# Nanobody mutations against a Hyphomicrobiales bAvd-like domain-containing protein

Target sequence: MTRDEFVNPQDLAIVEKFEKAVAYLYPIFQRCPRSHSVLRDRLIGLLFDQVGFLYQAAKSKQASKLYAADANLATLRFWLRFASSPDLKFLSHHQHKVALRHIAEAGSMLGQWIKSAKGNGRSGS

Starting nanobody, numbered sequentially along the chain: QVQLQESGGGLVQPGGSLRLSCAASGSTFIILIMGWYRQAPGKQRELVAAIFIAGTKIYADSVKGRFTISRDNAKNTVYLQMNSLKPEDTAVYYCTAFRWRSTPQYWGQGTQVTVSS

In silico complex, binder last:
Amino acid sequence: MTRDEFVNPQDLAIVEKFEKAVAYLYPIFQRCPRSHSVLRDRLIGLLFDQVGFLYQAAKSKQASKLYAADANLATLRFWLRFASSPDLKFLSHHQHKVALRHIAEAGSMLGQWIKSAKGNGRSGS
Amino acid sequence: QVQLQESGGGLVQPGGSLRLSCAASGSTFIILIMGWYRQAPGKQRELVAAIFIAGTKIYADSVKGRFTISRDNAKNTVYLQMNSLKPEDTAVYYCTAFRWRSTPQYWGQGTQVTVSS
Repeated sequence: MTRDEFVNPQDLAIVEKFEKAVAYLYPIFQRCPRSHSVLRDRLIGLLFDQVGFLYQAAKSKQASKLYAADANLATLRFWLRFASSPDLKFLSHHQHKVALRHIAEAGSMLGQWIKSAKGNGRSGS
Repeated sequence: QVQLQESGGGLVQPGGSLRLSCAASGSTFIILIMGWYRQAPGKQRELVAAIFIAGTKIYADSVKGRFTISRDNAKNTVYLQMNSLKPEDTAVYYCTAFRWRSTPQYWGQGTQVTVSS
């Protein structure tokens, strides 16, 4: 049984890109009103979980890990749109657009990996 | 079965500095996020700072500019440099680790920081 204590730098590239979204969004979320603390905590949770999903996807490249990372990212995008709605205004329209730009970099890499996994018939090992 | 051991707490005058350390031992799994929470008497535990595997650092607004989190991968240790300390920083500080989910999964025993003249 072998355990991996070190991370291949190339496996961290997608995590590094996504961590820029964390750096942008976390300060905004921690300042949101107490009346919306449940939504705030959910959004922070989705941000932190996404790092883990991307790391697992990058490490294994298994289709199941790729799809799990993609599903959590889609959930994050949904709640960011909800957070920017006129009724909530957790995020301004501008903040929502900037957040999506930061997320898009990691999303593009993940999409390419998913496409590559289908084209190569890759099954994880 | 990650074990976290904090050190570096103590009594310091306002304006002073302390450096907290937290050594992680036990597990061979990669720890994606390490951080610090604090709890003052009568208050809820709050996130102070966290450092992510790719190096991103986040801070509570109340400590930004005064505290710096860092990580030494060779020693499997996370640090919190606390400068310009104020009485409201008085709390028990807990080291935390997140494996790959949003909730801290491992906690240290805590180290007391007291800022008082």

All structures and binding effects below were predicted by computation, not measured in a laboratory.

## Round 1: Leu32 to Lys, Phe52 to Tyr

The binder's Leu32, in CDR1, rested on target Tyr55, and its Phe52, in CDR2, lay against target Glu19, Val22, Phe48 and Val51. For the double mutant, predicted binding strength shrank sharply, and the starting design remained the incumbent. No reliable pose emerged. Both mutations brought polar groups to a largely hydrophobic surface, so either could have been responsible.

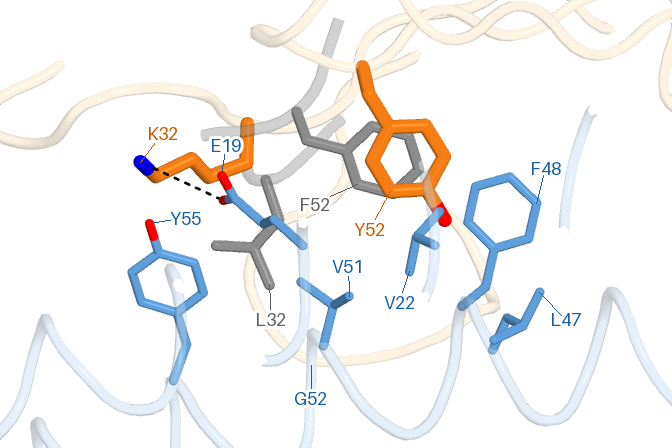
Phe52 to Tyr and Leu32 to Lys, with old side chains gray, new ones orange, and target residues including Glu19, Phe48 and Tyr55 blue. These views use one predicted model apiece and draw its polar contacts as dashes; the text counts only contacts that most of the models share.

## Round 2: Thr56 to Arg

Thr56 in CDR2 hydrogen-bonded to target Glu19 through both backbone and side chain, and touched target Ala23. Given arginine, the binder was expected to bind worse, and the mutation was dropped. Arg56 kept the backbone bond and reached target Lys20, but lost the side-chain bond, suggesting that the threonine hydroxyl mattered.

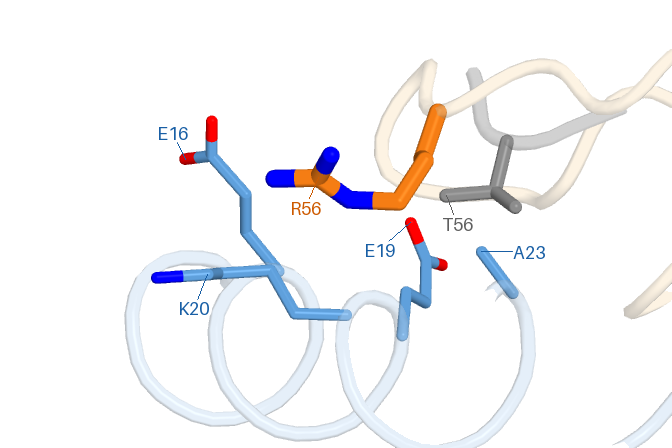
Thr56 to Arg beside target Glu16, Glu19, Lys20 and Ala23.

## Round 3: Phe52 to Ile, Ile53 to Thr, Tyr59 to Pro

In CDR2, Phe52 covered the patch around target Val22, Ile53 grazed target Leu12, Val15 and Glu19, and the Tyr59 backbone bonded to target Gln30. Bearing these substitutions, the binder was predicted to bind far less strongly and was set aside. It could not be placed with confidence. Proline may have distorted the backbone, though its effect was not isolated.

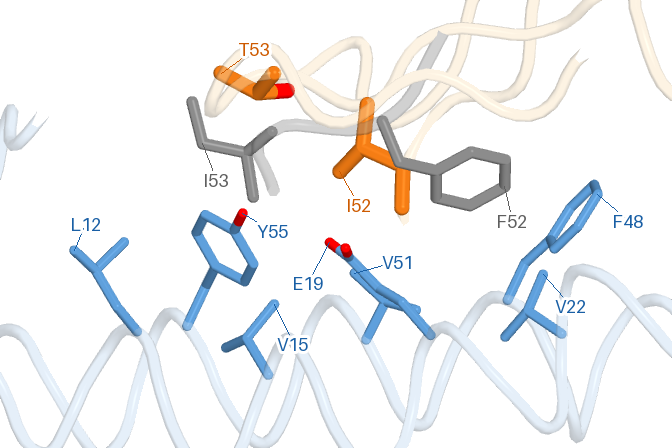
Phe52 to Ile and Ile53 to Thr near target Val15, Glu19, Val22 and Phe48.

## Round 4: Ile33 to Leu

Ile33 in CDR1 leaned on target Phe48. Taken alone, the leucine variant was modelled to bind about as tightly as the incumbent and was not adopted. Leu33 still met Phe48 in a shifted pose. Gains and losses apparently cancelled: binder Tyr37, for example, gained a hydrogen bond to target Tyr26, while binder Ile58 lost contact with that ring.

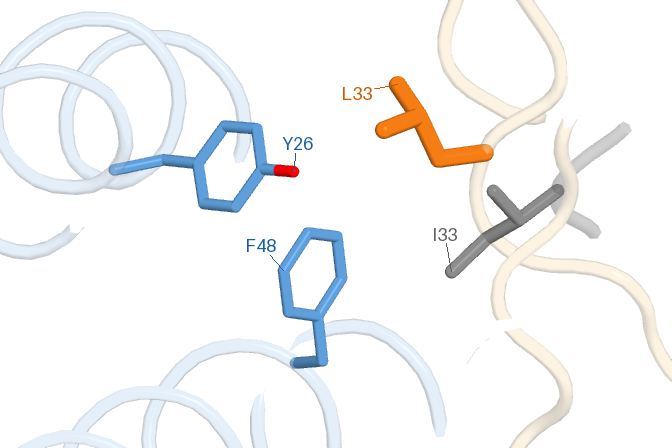
Ile33 to Leu with target Tyr26 and Phe48.

## Round 5: Thr28 to Arg, Phe52 to Ile, Thr56 to Ser

Thr28 in CDR1 touched target Glu5, while binder Phe52 and Thr56 both engaged target Glu19 and its surroundings. For this variant, computed binding strength fell steeply, and the incumbent stayed. With no dependable pose, contacts could not explain the loss.

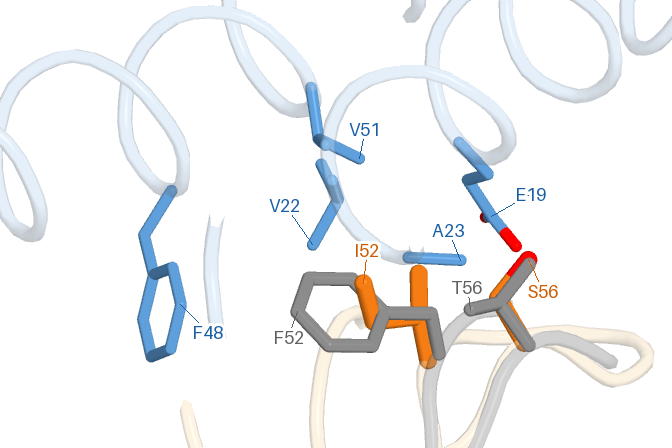
Phe52 to Ile and Thr56 to Ser, laid onto the earlier pose, near target Glu19, Val22 and Phe48.

## Round 6: Tyr59 to Glu

The binder's Tyr59 held target Gln30 through a backbone hydrogen bond. With glutamate there, the binder was expected to bind worse, so tyrosine stayed. Glu59 made no lasting contact, and as the pose shifted, binder Phe52 left target Phe48 and Val51. The tyrosine side chain may have helped position CDR2 indirectly.

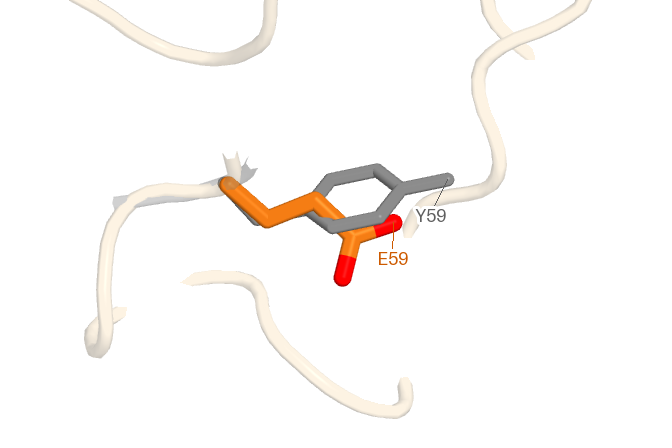
Tyr59 to Glu, with the old binder laid onto the new pose and no target residue near enough to draw.

## Round 7: Ile30 to Tyr

Ile30 in CDR1 contacted target Glu5, Val7 and Tyr55. Bearing tyrosine, the binder had essentially unchanged predicted affinity, and the incumbent stood. Tyr30 kept only the Tyr55 contact, which suggested that the other two contributed little or that the larger ring compensated.

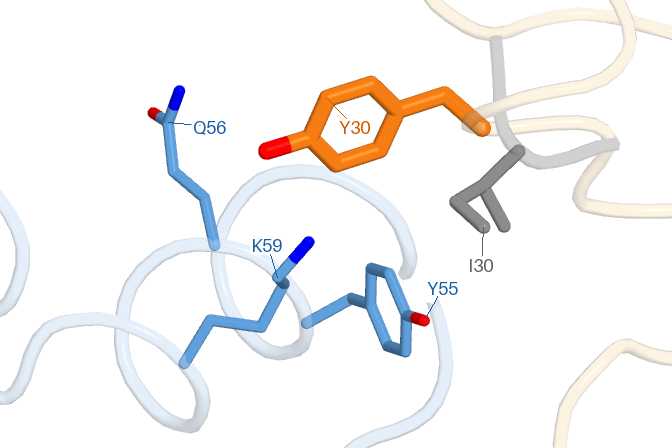
Ile30 to Tyr near target Tyr55, Gln56 and Lys59, with the old binder laid onto the new pose.

## Round 8: Ile53 to Val, Thr56 to Arg

Binder Ile53 only brushed the target, whereas binder Thr56 was hydrogen-bonded to target Glu19. Taken together, the mutations gave weaker modelled binding than the incumbent and were discarded. Val53 reached target Tyr55, and Arg56 formed a salt bridge with target Glu16. That bridge probably failed to repay the lost hydroxyl bond and the closeness of the target's positive Lys20.

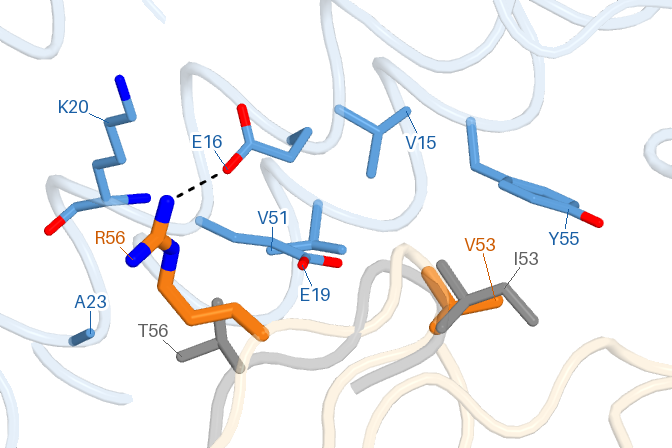
Thr56 to Arg and Ile53 to Val among target Glu16, Glu19, Lys20 and Tyr55.

## Round 9: Phe52 to Leu, Phe98 to His, Trp100 to Phe

Binder Phe52 spanned target Glu19, Val22, Phe48 and Val51. In CDR3, Phe98 touched target Phe48, and Trp100 touched only target Phe53. For the triple mutant, predicted binding strength grew, and it became the incumbent.

Leu52 kept Glu19 and Val22, His98 kept Phe48, and Phe100 settled against target Asp49, Gly52, Phe53 and Gln56. The pose shifted, adding hydrogen bonds from the binder's Ile53 backbone to target Glu19 and from its Tyr37 to target Tyr26. Smaller side chains may have allowed a closer fit, particularly over the hollow that a glycine leaves on a helix, but no single mutation could be credited.

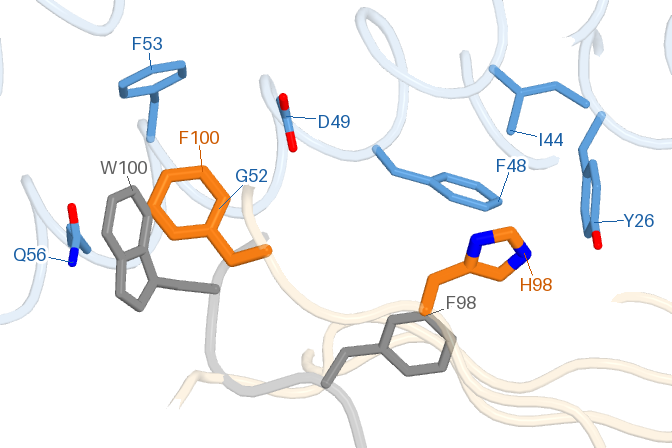
Trp100 to Phe and Phe98 to His against target Phe48, Asp49, Gly52, Phe53 and Gln56.

## Round 10: Ala54 to Asn, Gly55 to His, Ile58 to Arg

In CDR2, Ala54 sat against target Val15 and Glu16, its backbone bonded to target Glu19. Binder Gly55 skimmed that glutamate, and binder Ile58 met target Ala23 and Tyr26. Given these mutations, the binder was expected to bind much worse, and none was kept. No credible pose was found; the larger, polar side chains may have crowded a closely fitted loop.

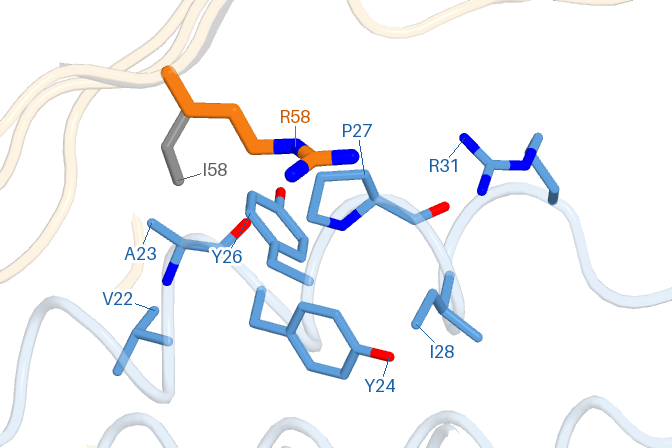
Ile58 to Arg, laid onto the earlier pose, near target Ala23, Tyr26, Pro27 and Arg31.

## Round 11: Ala54 to Trp

Here only binder Ala54, next to target Val15, Glu16 and Glu19, was changed. Taken alone, tryptophan gave far weaker predicted binding than the incumbent and was rejected. The complex had no trustworthy pose, plausibly because an indole could not fit where a methyl group had sat.

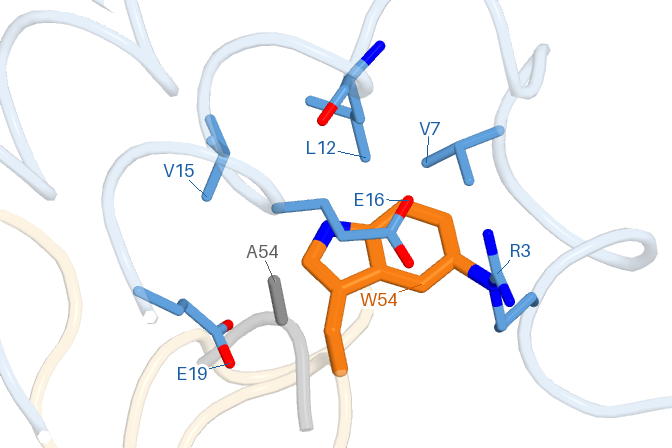
Ala54 to Trp near target Leu12, Val15, Glu16 and Glu19.

## Round 12: Ile33 to Leu, Ala54 to Pro, Thr56 to Lys

Binder Ile33 touched target Phe48, and binder Ala54 and Thr56 both hydrogen-bonded to target Glu19. For this variant, computed binding strength dropped greatly, leaving the incumbent in place. Leu33 added target Tyr26. Pro54 and Lys56 still touched Glu19, but its hydrogen bonds from binder positions 53, 54 and 56 vanished. That was the likely cost, since proline has no backbone NH to donate and lysine has no hydroxyl.

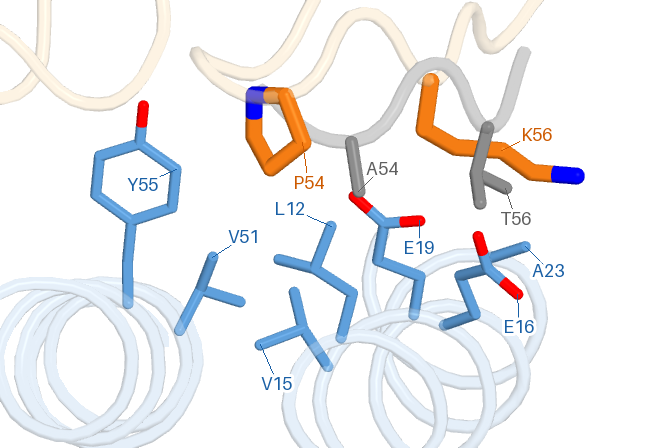
Ala54 to Pro and Thr56 to Lys around target Val15, Glu19 and Val51.

## Round 13: Ile53 to Arg, His98 to Phe, Phe100 to Asn

Binder Ile53 engaged target Glu19 and Tyr55. In CDR3, His98 met target Phe48, and Phe100 covered the surface around target Gly52. Bearing the three substitutions, the binder was predicted to bind far less strongly and was dropped.

Arg53 and Phe98 retained those contacts, and Arg53 added a hydrogen bond to Tyr55. Asn100, however, scarcely reached target Asp49, and in the shifted pose binder Arg101 lost its backbone bond to that aspartate. Losing the ring at position 100 seemed the likeliest cause, though it was not tested alone.

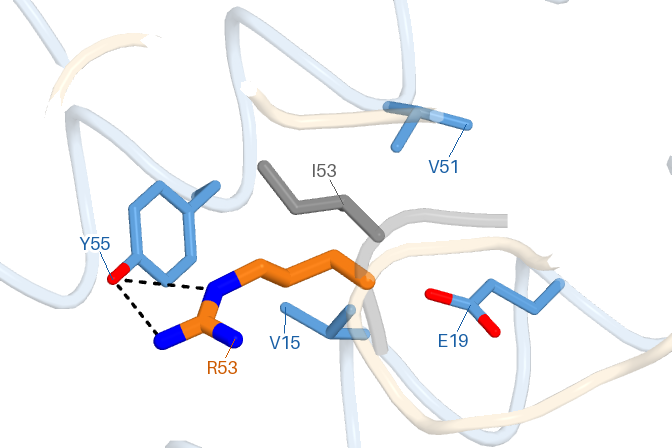
Ile53 to Arg with target Val15, Glu19, Val51 and Tyr55.

## Round 14: Ile33 to Leu

The incumbent's Ile33 still touched only target Phe48. Taken alone, the leucine variant was modelled to bind more tightly, and it became the incumbent. Leu33 contacted both target Tyr26 and Phe48. The same mutation had been neutral in round 4, so the changes of round 9 probably put Tyr26 within reach of leucine, which branches farther from the backbone.

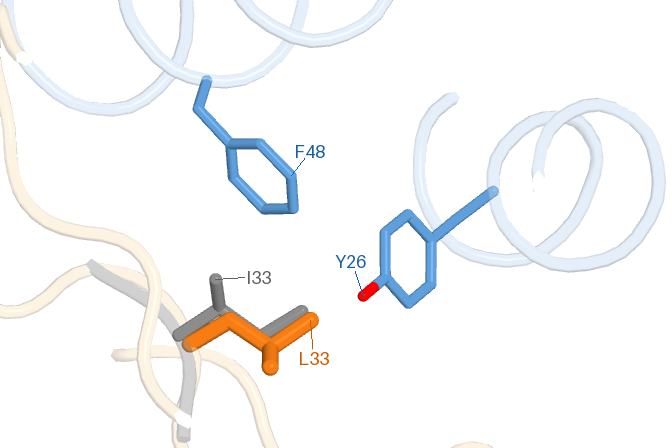
Ile33 to Leu beside target Tyr26 and Phe48.

## Round 15: Leu52 to Ile, Pro104 to Arg

Binder Leu52 lay against target Glu19, Val22 and Phe48, while Pro104 in CDR3 had no persistent target contact. For this pair, predicted binding strength rose, and both mutations were carried forward.

Ile52 kept Glu19 and Val22, Arg104 found no regular partner, and binder Thr103 newly touched target Asp41. Removing proline may have let CDR3 adjust, but the two effects were not separated. Isoleucine at 52, part of the losing combinations in rounds 3 and 5, was evidently acceptable in this setting.

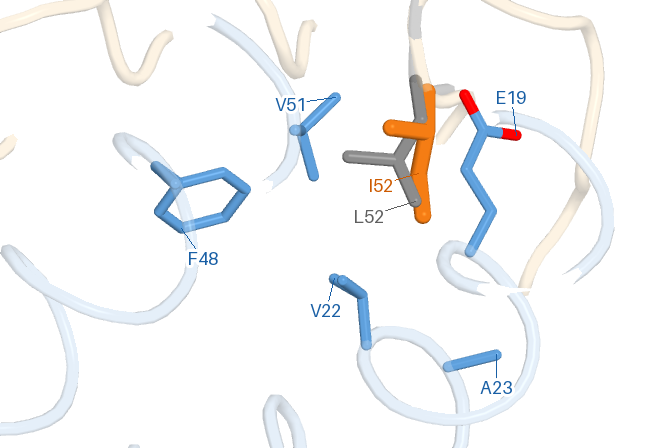
Leu52 to Ile near target Glu19, Val22 and Phe48.

## Round 16: Arg101 to Trp

Arg101 in CDR3 held target Asp49 by a salt bridge and a backbone hydrogen bond. Given tryptophan, the binder was expected to bind worse, so arginine stayed. Trp101 lay across target Asp49, Gly52, Phe53 and Gln56, while binder Phe100 lost Asp49. The two rings probably competed for one patch, and the new packing did not appear to replace the polar bonds.

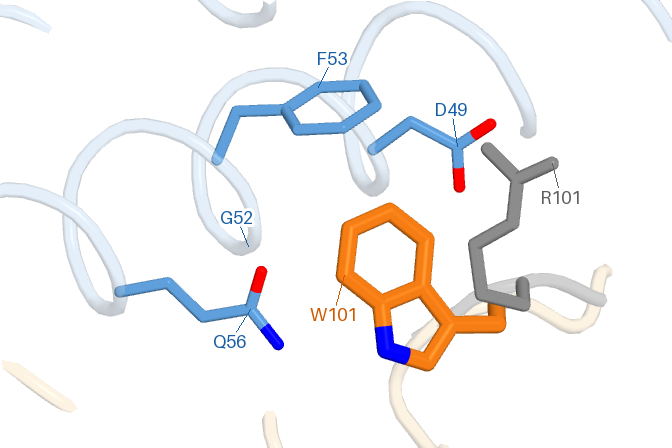
Arg101 to Trp with target Asp49, Gly52, Phe53 and Gln56.

## Round 17: Ile52 to His, His98 to Phe

Binder Ile52 touched target Glu19 and Val22. Binder His98 rested on target Tyr26 and Phe48 and by now hydrogen-bonded to the tyrosine. Bearing both substitutions, the binder had far lower predicted affinity and was discarded. It took a different pose, with His52 at target Met1 and Tyr55 and Phe98 at target Phe6. Added polarity at 52, the lost hydrogen bond at 98, or both may have undermined the original fit.

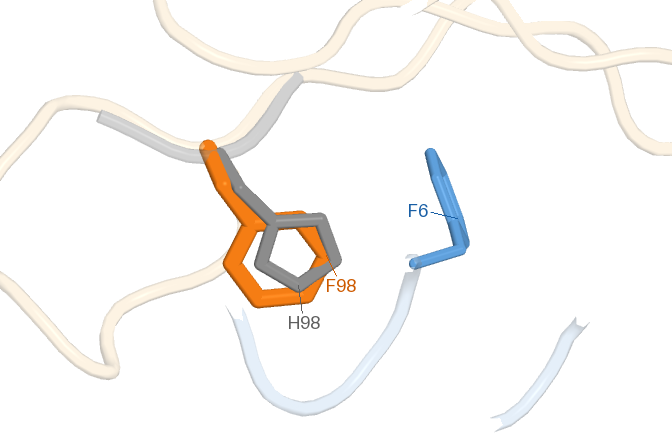
His98 to Phe beside target Phe6, with the old binder laid onto the new pose.

## Round 18: Ile52 to Arg, Ile58 to Met, Phe100 to Trp

The binder's Ile52 met target Glu19 and Val22, its Ile58 met target Ala23, and its Phe100 lay over target Gly52. Taken together, the mutations gave much weaker computed binding than the incumbent and were not kept. No pose was reliable enough to interpret, though burying arginine beside Val22 was a plausible penalty.

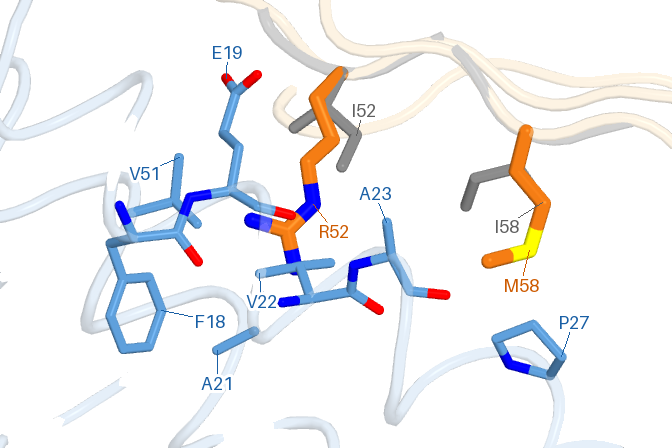
Ile52 to Arg and Ile58 to Met, laid onto the earlier pose, near target Glu19, Val22 and Ala23.

## Ile33 to Leu, Phe52 to Ile, Phe98 to His, Trp100 to Phe and Pro104 to Arg together

The best design was the incumbent from round 15, which also carried mutations from rounds 9 and 14. It was predicted to bind far better than the start, with a confidently modelled interface.

Final sequence: QVQLQESGGGLVQPGGSLRLSCAASGSTFIILLMGWYRQAPGKQRELVAAIIIAGTKIYADSVKGRFTISRDNAKNTVYLQMNSLKPEDTAVYYCTAHRFRSTRQYWGQGTQVTVSS

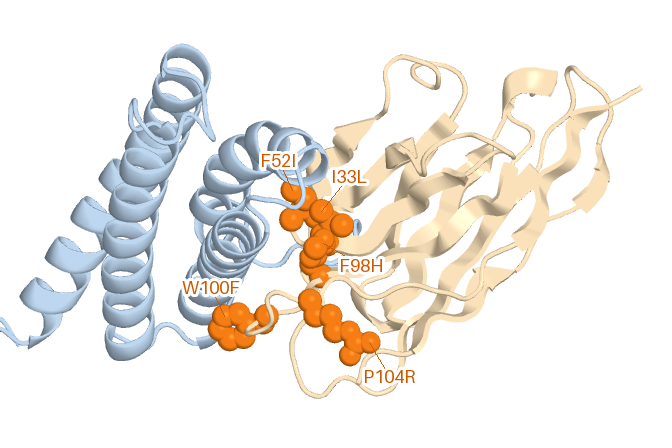
The whole final complex, with the target pale blue, the binder pale orange and side chains that differ from the start as orange spheres.

The predictions favored a binder with polar anchors on either side of a hydrophobic center. In CDR2, the backbones of Ile53, Ala54 and Thr56 and the Thr56 hydroxyl held target Glu19, with a small residue preferred at 54. In CDR3, Arg101 paired with target Asp49.

Between those anchors, the favored binder placed Leu32 and Leu33 on target Phe48 and a medium-sized aliphatic residue at 52 on target Val22. Its Leu33 and His98 met target Tyr26, and its Phe100 covered target Gly52. The choices at 32, 52, 98 and 100 rested only on combined mutations, while position 30 tolerated tyrosine.

The predictions disfavored bulk at binder position 54, long basic residues at 56, glutamate at 59 and tryptophan at 101. They also disfavored combinations that put proline in CDR2, placed polar or charged groups at 52, or removed the ring at 100.